Target, a cold-shock protein from Pseudomonadota: MPVGTVKFFNADKGYGFIAPDGGGEDSFVHISAVQAAGMQTLNKEQRLSYEVETGRNGKKSATNLESA

Starting antibody Fv: VH: QVQLVESGGGVVRPGRSLRLSCAASGFTFSNYHMNWVRQAPGKGLEWVAYIRRNGGGPYYRDSVKGRFTISRDDSKNTLYLQMNSLRTEDTAVYYCAREIPLAYWPDNPPGVIDVWGLGTTVTVSS VL: DIVMTQSPLSLSVTPGEPASISCRSSQSLEYDDDIDSLDWYLQKPGHSPQLLIYLGYIRASGVPDRFSGSGSGTEYTLKISRVEAEDVGVYYCMQSLQYPPTFGQGTKLEIK

In silico complex, binder last:
């Protein structure tokens, strides 16, 4: 599972991005994935492990978030 | 520190050629899409060209298509802009620019430009 | 191409007072109705541009919290809650929704 650092998260807009360790594309994360992991929000610089999932519409998002 | 340093600018007459270089340091250059953006004297910013992190899909603004070629050499951490058939309207400061790739868009639209180079000046005059 | 129109084109502000710069686009910059594909840059005198705000409202690393972005669709605003002398320069909005990315014409901020 990729590990990364929360670049930002805006609970009012309902999304943020996670920067992967070692570089590469920042991963979009929706508030629904945050809530599914038992959290209310994410904080800047928070360390997470996650998976990148491609939805029906071809959009990629981080899922299965866990504290790292 | 993340840095982008351009070179190769100068004063040339219309119809001549210049090659710009951009030396990248402080990050894994091969992981980033790269751009050239220019600014004519006293004017605003204008996007020029784009090249993907794997060398794919170079994209150009219409006014330079066929005259300019963007390329990269990842072993040298260097971005290039070959400028042929220069016109007076190409007179500008040219910036090398790094973009943040975002893994959300299926069609890979423009990323956020997070790091700008120092700029190199190109003057095309008779 | 998406046309970006800034207003005002220049403003003069007393230090400590607020400033507001708006940016209008010829079409919506919302990607999938959620993401605001609009970025703000500052070019200080004699310097290259630097990223201030991206995706409509997110402050770039090291940008003071007196800078904020807001808006949606075709109308976006950059606000500075209390202008400082170091804020002098030209502010540009840029759309990052589609190629070619395009910039507003710039807003020059000066100190009174």
């Amino acid at each position: 599972m990729p590990v990364g650092t929360v670049k930002f998260f805006n609970a009012d807009k309902g999304y943020g991005f996670i920067a992967p360790d070692g570089g590469g594309e920042d991963s979009f994360v929706h508030i629904s994935a945050v809530q599914a992991a038992g959290m209310q929000t994410l904080n800047k610089e928070q360390r997470l492990s996650y998976e990148v999932e491609t939805g029906r519409n071809g959009k990629k998002s981080a899922t299965n978030l866990e504290s790292a | 520190q993340v840095q982008l340093v351009e070179s190769g600018g100068g004063v040339v007459r219309p119809g001549r050629s210049l090659r710009l270089s951009c030396a990248a340091s402080g990050f894994t250059f091969s992981n980033y899409h790269m751009n050239w953006v220019r600014q004519a004297p006293g004017k605003g910013l204008e996007w020029v060209a784009y090249i993907r992190r794997n060398g794919g899909g170079p994209y150009y603004r219409d006014s330079v298509k066929g005259r300019f070629t963007i390329s990269r050499d990842d072993s040298k951490n260097t971005l290039y802009l070959q400028m042929n058939s220069l016109r007076t309207e190409d007179t500008a400061v040219y910036y090398c620019a790094r973009e943040i790739p975002l893994a959300y868009w299926p069609d890979n639209p423009p990323g956020v430009i997070d790091v700008w180079g120092l700029g190199t000046t190109v003057t095309v005059s008779s | 191409d998406i046309v970006m129109t800034q207003s005002p084109l220049s403003l003069s502000v007393t230090p400590g007072e607020p400033a507001s710069i708006s940016c209008r686009s010829s079409q919506s910059l919302e990607y999938d109705d959620d993401i605001d594909s609009l970025d703000w840059y500052l070019q200080k005198p004699g310097h290259s541009p630097q990223l201030l705000i991206y995706l409509g409202y997110i402050r770039a690393s090291g940008v003071p919290d007196r800078f904020s972005g807001s808006g949606s669709g075709t109308e976006y605003t950059l606000k500075i809650s209390r202008v400082e002398a170091e804020d002098v320069g030209v502010y540009y909005c840029m759309q990052s929704l589609q190629y070619p990315p395009t910039f507003g014409q710039g807003t020059k901020l000066e100190i009174k």

The site lies across the target's β-strands and adjoining loops. It offers an aromatic patch (F8, Y15, F17, F28), nearby charges (K13, E25, K59), and backbone available for hydrogen bonding at D26 and K60. The starting binder meets it with CDR-H3, CDR-L1 and CDR-L2.

Binder residues carry H: or L: for the heavy or light chain, target residues have no prefix, and numbering is sequential along each chain. All structures and binding effects here are computed, not measured.

## Trial 1: H:Y104→W

H:Y104, in CDR-H3, rests against F28 and K59 and hydrogen-bonds to K60, backbone to backbone. Should H:Y104→W be adopted, the target is predicted to be held more weakly. No reliable pose emerges, so crowding by the larger ring is only a possibility. The start remains the running best.

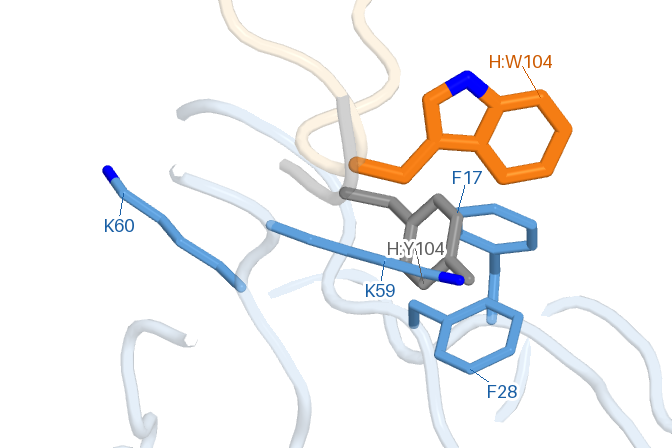
H:Y104→W near F17, F28, K59 and K60, with the old side chain gray, the new one orange and target residues blue. Only one of the repeated predictions is pictured each time, with dashes for its possible hydrogen bonds; the text counts only contacts that most of the models share.

## Trial 2: H:Y104→F

This mutation keeps the ring that meets F28 and K59 and removes its hydroxyl. With H:Y104→F in place, modelled binding is weaker than for the running best. The pose is uncertain, but the result suggests that the hydroxyl contributes.

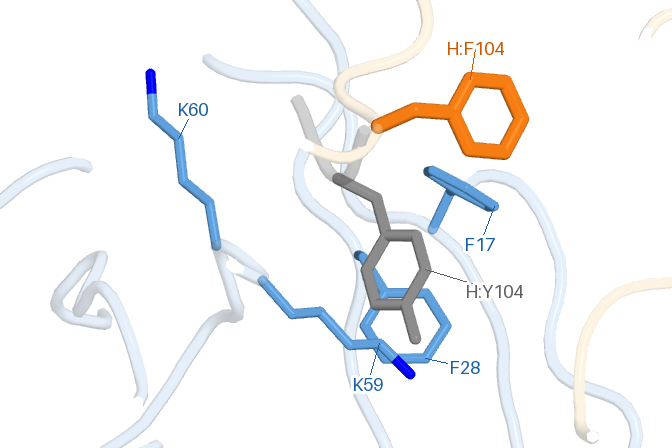
H:Y104→F with F17, F28, K59 and K60.

## Trial 3: L:L55→V

L:L55, in CDR-L2, touches F17. L:L55→V, applied to this binder, yields a looser binder in the prediction. There is no dependable structure to inspect, though the shorter valine may struggle to reach F17.

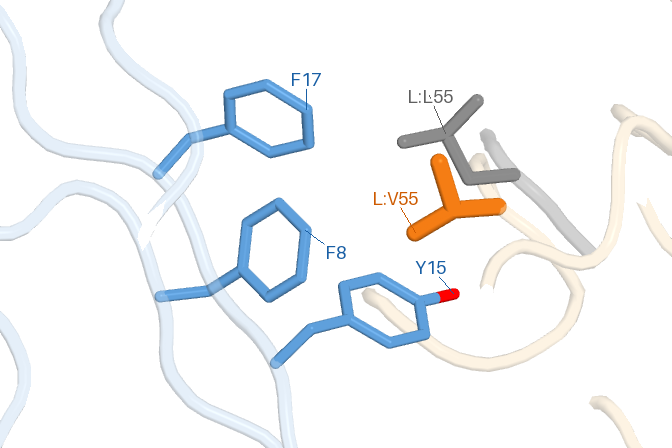
L:L55→V beside F8, Y15 and F17.

## Trial 4: H:Y104→D and H:P106→S

Small polar residues replace both the tyrosine on F28 and K59 and the CDR-H3 proline on G58 and K59. Per the model, the pair probably lowers affinity. The new contacts are unresolved. Lost packing surface and a floppier loop are both plausible, and neither mutation can be singled out.

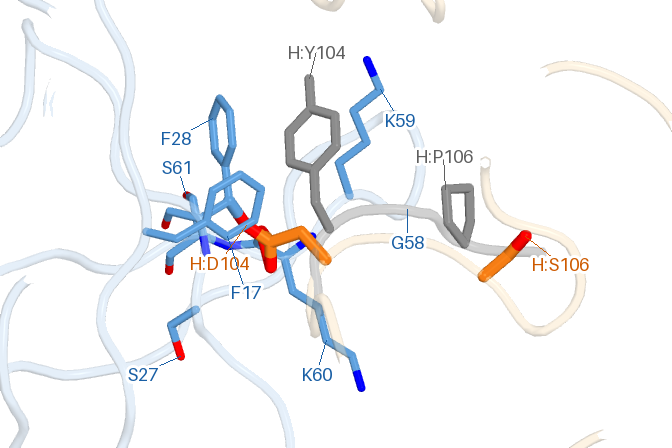
H:Y104→D and H:P106→S amid target residues including F28, G58, K59 and K60.

## Trial 5: L:Y57→F

L:Y57, in CDR-L2, lies against N10, K13 and Y15, and hydrogen-bonds to Y15. The expectation is that L:Y57→F strengthens binding, and it enters the running best.

The phenylalanine gives up the hydrogen bond, keeps those neighbours and adds F8. Elsewhere, the backbone of framework residue L:G71 gains a hydrogen bond to K13, while L:L55 leaves F17. A fully nonpolar ring may settle more easily into this aromatic corner.

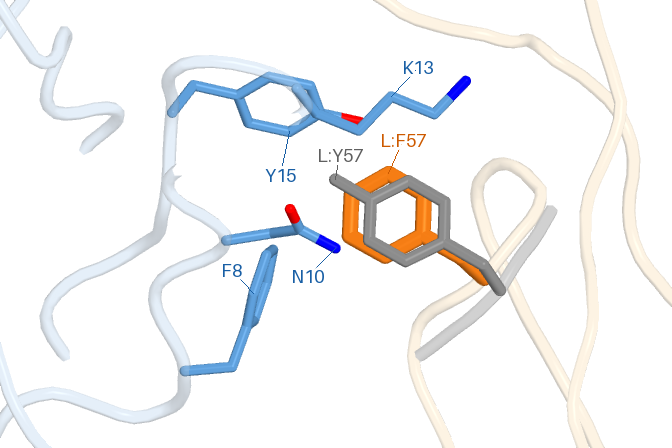
L:Y57→F among F8, N10, K13 and Y15.

## Trial 6: H:Y104→L

H:Y104 now hydrogen-bonds to K59 in addition to its earlier contacts. Should H:Y104→L be adopted, the target is expected to be held more weakly, so tyrosine stays. The variant cannot be placed with confidence, but hydrophobicity alone seems insufficient here.

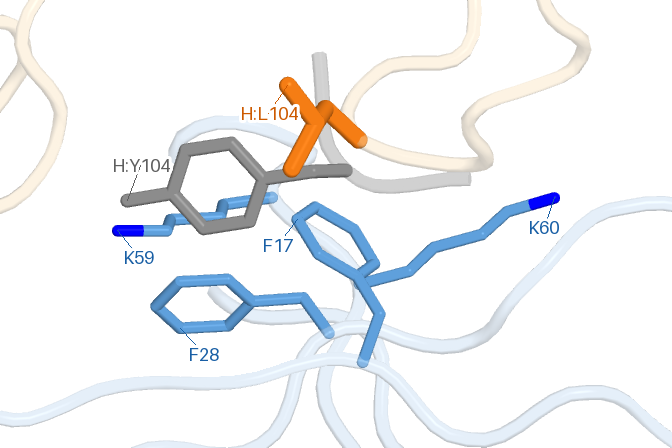
H:Y104→L near F17, F28, K59 and K60.

## Trial 7: H:N108→D and L:I35→V

H:N108, in CDR-H3, has no lasting contact with the target, while L:I35, in CDR-L1, sits on Y15 and F28. With both mutations in place, predicted binding is much stronger than for the running best, and both are carried forward.

L:V35 keeps the same partners, and H:D108 still does not engage the target. H:A103 gains a backbone hydrogen bond to F28, and L:L55 returns to F17. The smaller valine might let CDR-H3 seat more closely, or the aspartate might influence the loop's shape. The trial cannot divide the credit.

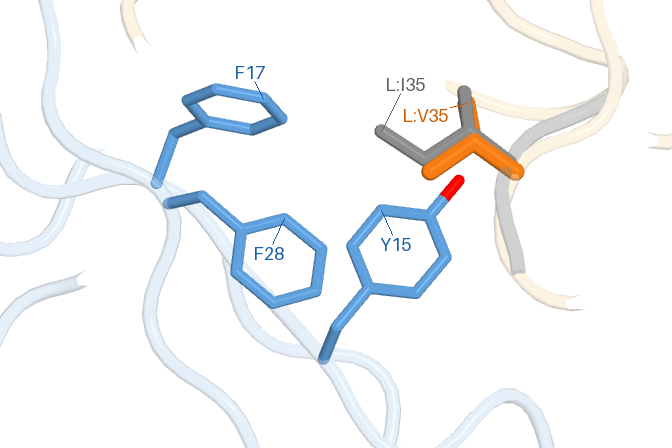
L:I35→V beside Y15, F17 and F28.

## Trial 8: L:S37→A and L:I58→V

L:S37, in CDR-L1, makes no consistent target contact, and L:I58, in CDR-L2, touches F8. Together these mutations yield a looser binder in the model, and the pair is dropped.

L:V58 still meets F8, as L:L55 now does, and L:A37 stays off the target. However, the H:A103 backbone bond to F28 disappears, along with a salt bridge from L:D34 to K59. Such losses away from the mutated positions suggest that the loops shift.

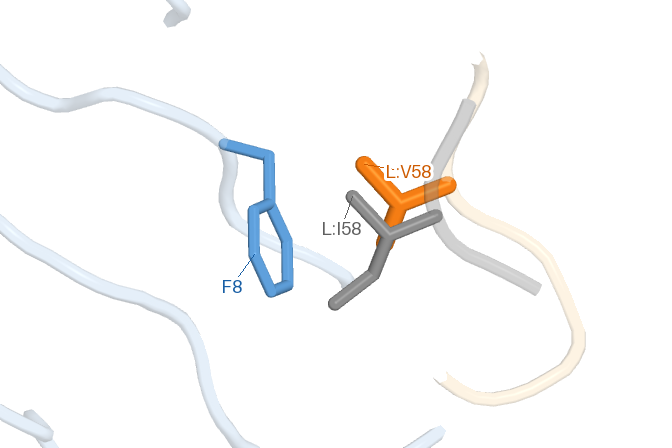
L:I58→V next to F8.

## Trial 9: L:Y31→F and L:F57→Y

L:Y31, in CDR-L1, only grazes K59, whereas L:F57 contacts F8, N10, K13 and Y15. Per the model, this pair probably lowers affinity sharply. No trustworthy pose is available. Trial 5 makes the restored hydroxyl at L:57 a suspect, but L:Y31→F may also contribute.

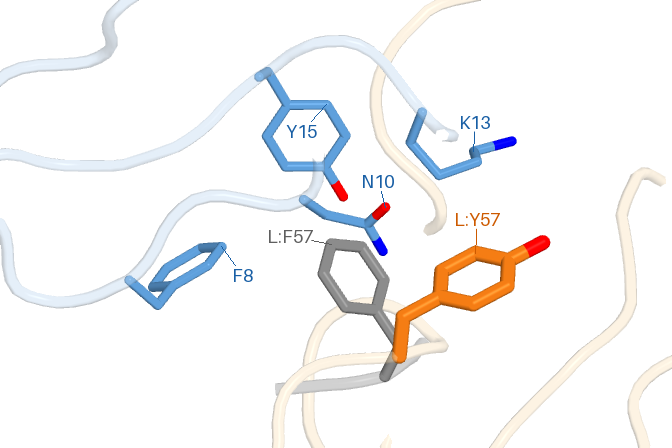
L:F57→Y among F8, N10, K13 and Y15.

## Trial 10: H:A103→N and H:P106→I

H:A103 touches E25 and pairs with the backbone of D26 and F28, while H:P106 rests on G58 and K59. The prediction is that these mutations weaken binding greatly.

H:N103 keeps E25 and D26 and reaches K60, but loses the F28 bond. H:I106 retains the proline's partners, and H:Y104 loses its backbone bond to K60. Extra bulk at either position may push the two backbones apart.

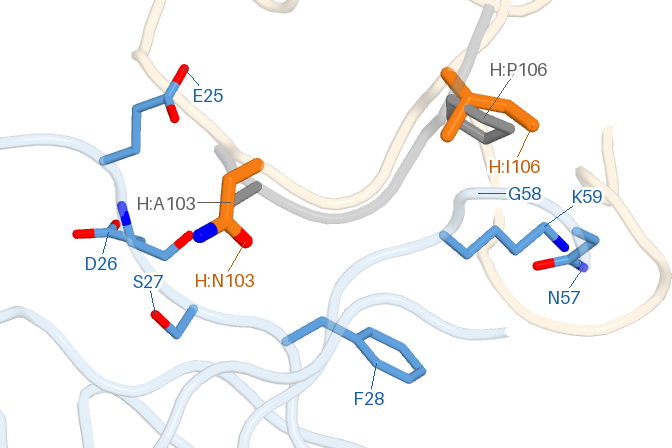
H:A103→N and H:P106→I with target residues including E25, D26, F28, G58 and K59.

## Trial 11: L:I58→V

The isoleucine on F8 is now shortened on its own. Should L:I58→V be adopted, the target is predicted to be held more tightly, and it joins the running best.

Valine touches F8 just as isoleucine does, so the contacts do not explain the gain. The comparison does imply that L:S37→A, alone or in combination, accounts for the setback in trial 8.

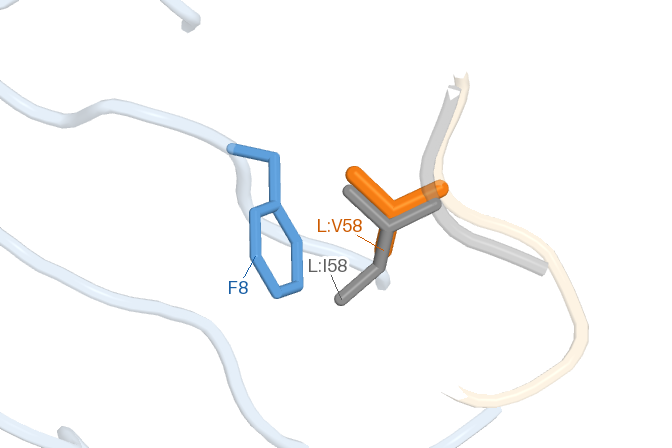
L:I58→V against F8.

## Trial 12: H:Y104→V

A short, branched side chain replaces the tyrosine that engages F28, K59 and K60. With H:Y104→V in place, computed binding is far weaker than for the running best.

Valine touches F17 and F28 but lets go of K59 and K60. H:P106 also loses K59, and the H:A103 bond to F28 breaks, although L:L55 picks up F8. Tyrosine appears to bridge the aromatic patch and the K59 strand with a shape and polar tip that none of the tested replacements matches.

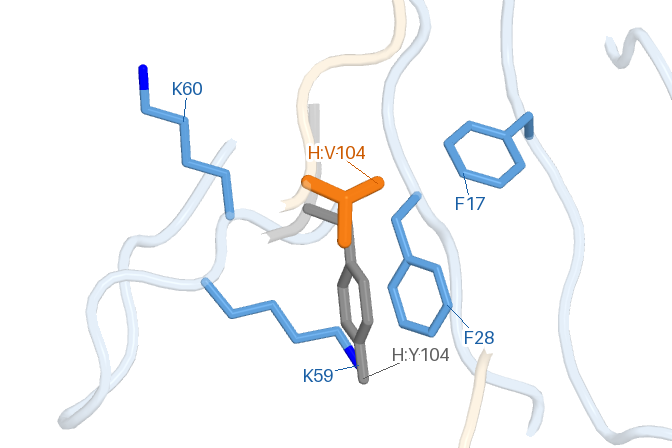
H:Y104→V near F17, F28, K59 and K60.

## Trial 13: H:L102→K

H:L102, in CDR-H3, nestles against F17 and D26. H:L102→K, applied to this binder, is predicted to yield a much looser one.

The lysine finds no stable partner, not even the acidic D26. H:P101 and H:A103 lose their backbone bonds to the target, while H:Y104 picks up F17 and H:W105 picks up K59. Leucine probably anchors the loop on a nonpolar surface where a charge is costly to bury.

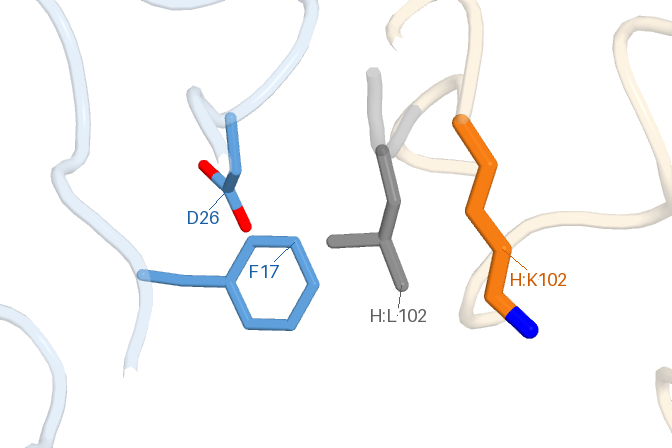
H:L102→K beside F17 and D26.

## Trial 14: H:W105→Y

In the running best, H:W105 of CDR-H3 leans on F17. Per the model, H:W105→Y probably lowers affinity by a wide margin.

The new tyrosine has no persistent target contact, and the H:A103 bond to F28 is lost. New contacts from H:Y104 to F17 and L:L55 to F8 apparently do not compensate. The larger indole may be needed both to reach F17 and to brace the loop.

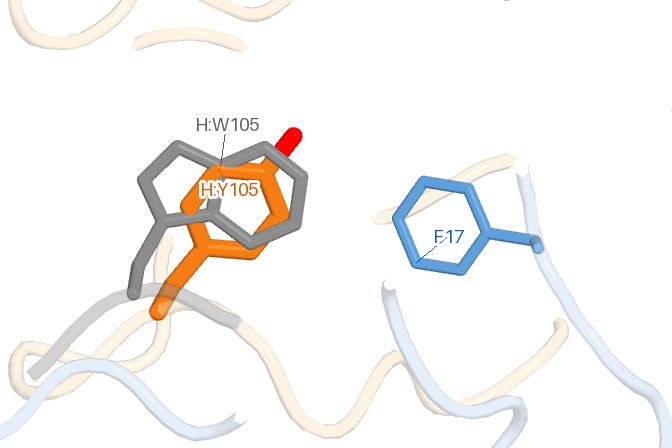
H:W105→Y next to F17.

## Trial 15: H:Y104→L and H:P106→A

Between them, the tyrosine and proline contact F28 and the stretch from G58 to K60. The expectation is that this pair weakens binding severely.

H:L104 keeps F28 and the K60 backbone bond but not K59, and H:A106 trades packing for a backbone bond to G58. L:D32 stops packing against K59, and H:A103 loses its F28 bond. A poorer grip around K59 is a likely cause. Leucine is already disfavoured in trial 6, so alanine's share is unknown.

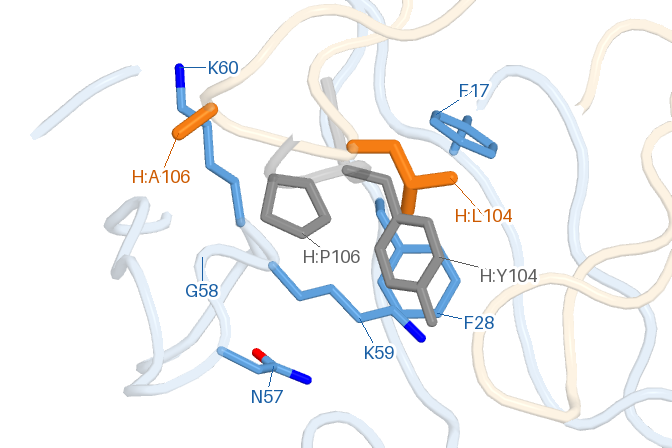
H:Y104→L and H:P106→A amid target residues including F28, G58, K59 and K60.

## Trial 16: H:P101→E and H:P106→L

H:P101, in CDR-H3, sits against E25 and bonds to the D26 backbone, while H:P106 meets G58 and K59. Should both mutations be adopted, the target is predicted to be held far more weakly.

H:E101 merely brushes K7, G24, E25 and D26, and H:L106 has no firm contact. Hydrogen bonds from H:A103 to F28 and from H:Y104 to K59 and K60 vanish, though L:L55 gains F8. Removing the prolines may slacken the loop, and E25 and D26 may repel the glutamate.

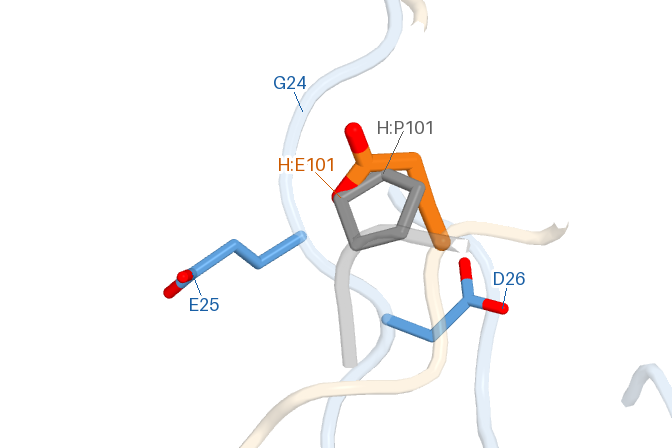
H:P101→E near G24, E25 and D26.

## Trial 17: H:P106→Q

Here the proline on G58 and K59 changes alone. With H:P106→Q in place, modelled binding is much weaker than for the running best.

Glutamine lies against N57 and G58, leaving K59, and L:L55 again gains F8. This isolates a preference for proline over glutamine, plausibly because its compact ring fits against K59 while restraining the loop.

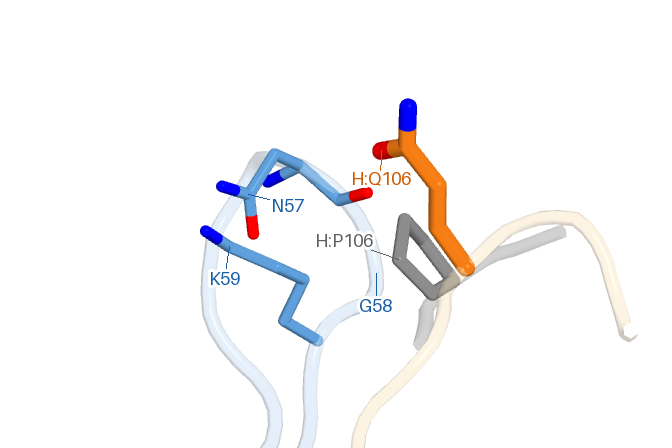
H:P106→Q beside N57, G58 and K59.

## Trial 18: L:D32→E and L:L55→W

L:D32, in CDR-L1, touches K59 and forms a salt bridge with it, while L:L55 contacts F17. Enlarging both yields a far looser binder in the prediction. With no credible pose, a misaligned salt bridge and crowding of the aromatic patch remain conjectures.

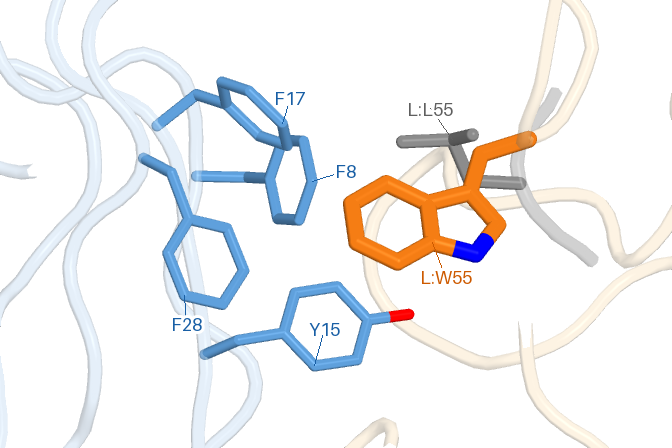
L:L55→W among F8, Y15, F17 and F28.

## The final design

The overall best carries H:N108→D, L:I35→V, L:Y57→F and L:I58→V. It is predicted to bind far better than the start, and its interface is modelled with confidence.

Final sequence: VH: QVQLVESGGGVVRPGRSLRLSCAASGFTFSNYHMNWVRQAPGKGLEWVAYIRRNGGGPYYRDSVKGRFTISRDDSKNTLYLQMNSLRTEDTAVYYCAREIPLAYWPDDPPGVIDVWGLGTTVTVSS VL: DIVMTQSPLSLSVTPGEPASISCRSSQSLEYDDDVDSLDWYLQKPGHSPQLLIYLGFVRASGVPDRFSGSGSGTEYTLKISRVEAEDVGVYYCMQSLQYPPTFGQGTKLEIK

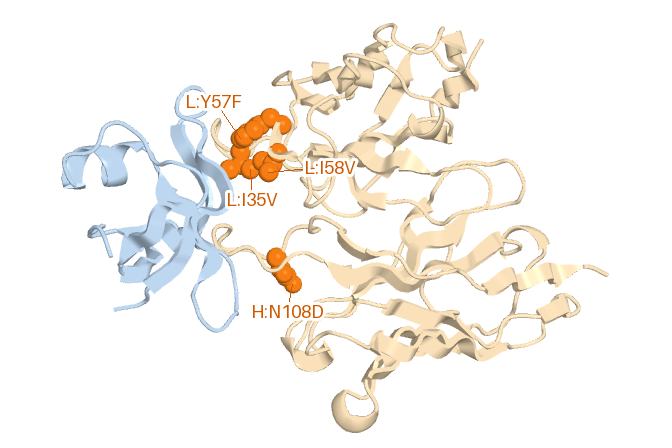
The final complex, with the target pale blue, the binder pale orange and side chains that differ from the start as orange spheres.

## What this target wants

The predictions favour a CDR-H3 that pairs with the target's backbone at D26, F28 and K60. The H:A103 bond to F28 arrives with the largest predicted gain and disappears in many setbacks. The clearest side-chain preferences are leucine at H:102 and tryptophan at H:105 against F17, tyrosine at H:104 between F28 and K59, and proline at H:106. Proline at H:101 and a small residue at H:103 also look preferable, though they are tested only in paired mutations.

On the light chain, the predictions favour nonpolar cover for the aromatic patch: phenylalanine at L:57, leucine at L:55 and valine at L:58. Valine at L:35 is supported only together with H:D108. Around the patch, the final model has salt bridges from H:R53 to E25, L:D32 to K59 and L:D36 to K13, none of them tested alone.

The predictions argue against replacing H:Y104, even with another aromatic, putting lysine at H:102, shrinking H:W105 or L:L55, and giving up the contacting prolines. They also show that similar side chains must be judged position by position: removing a tyrosine hydroxyl is favoured at L:57 and disfavoured at H:104.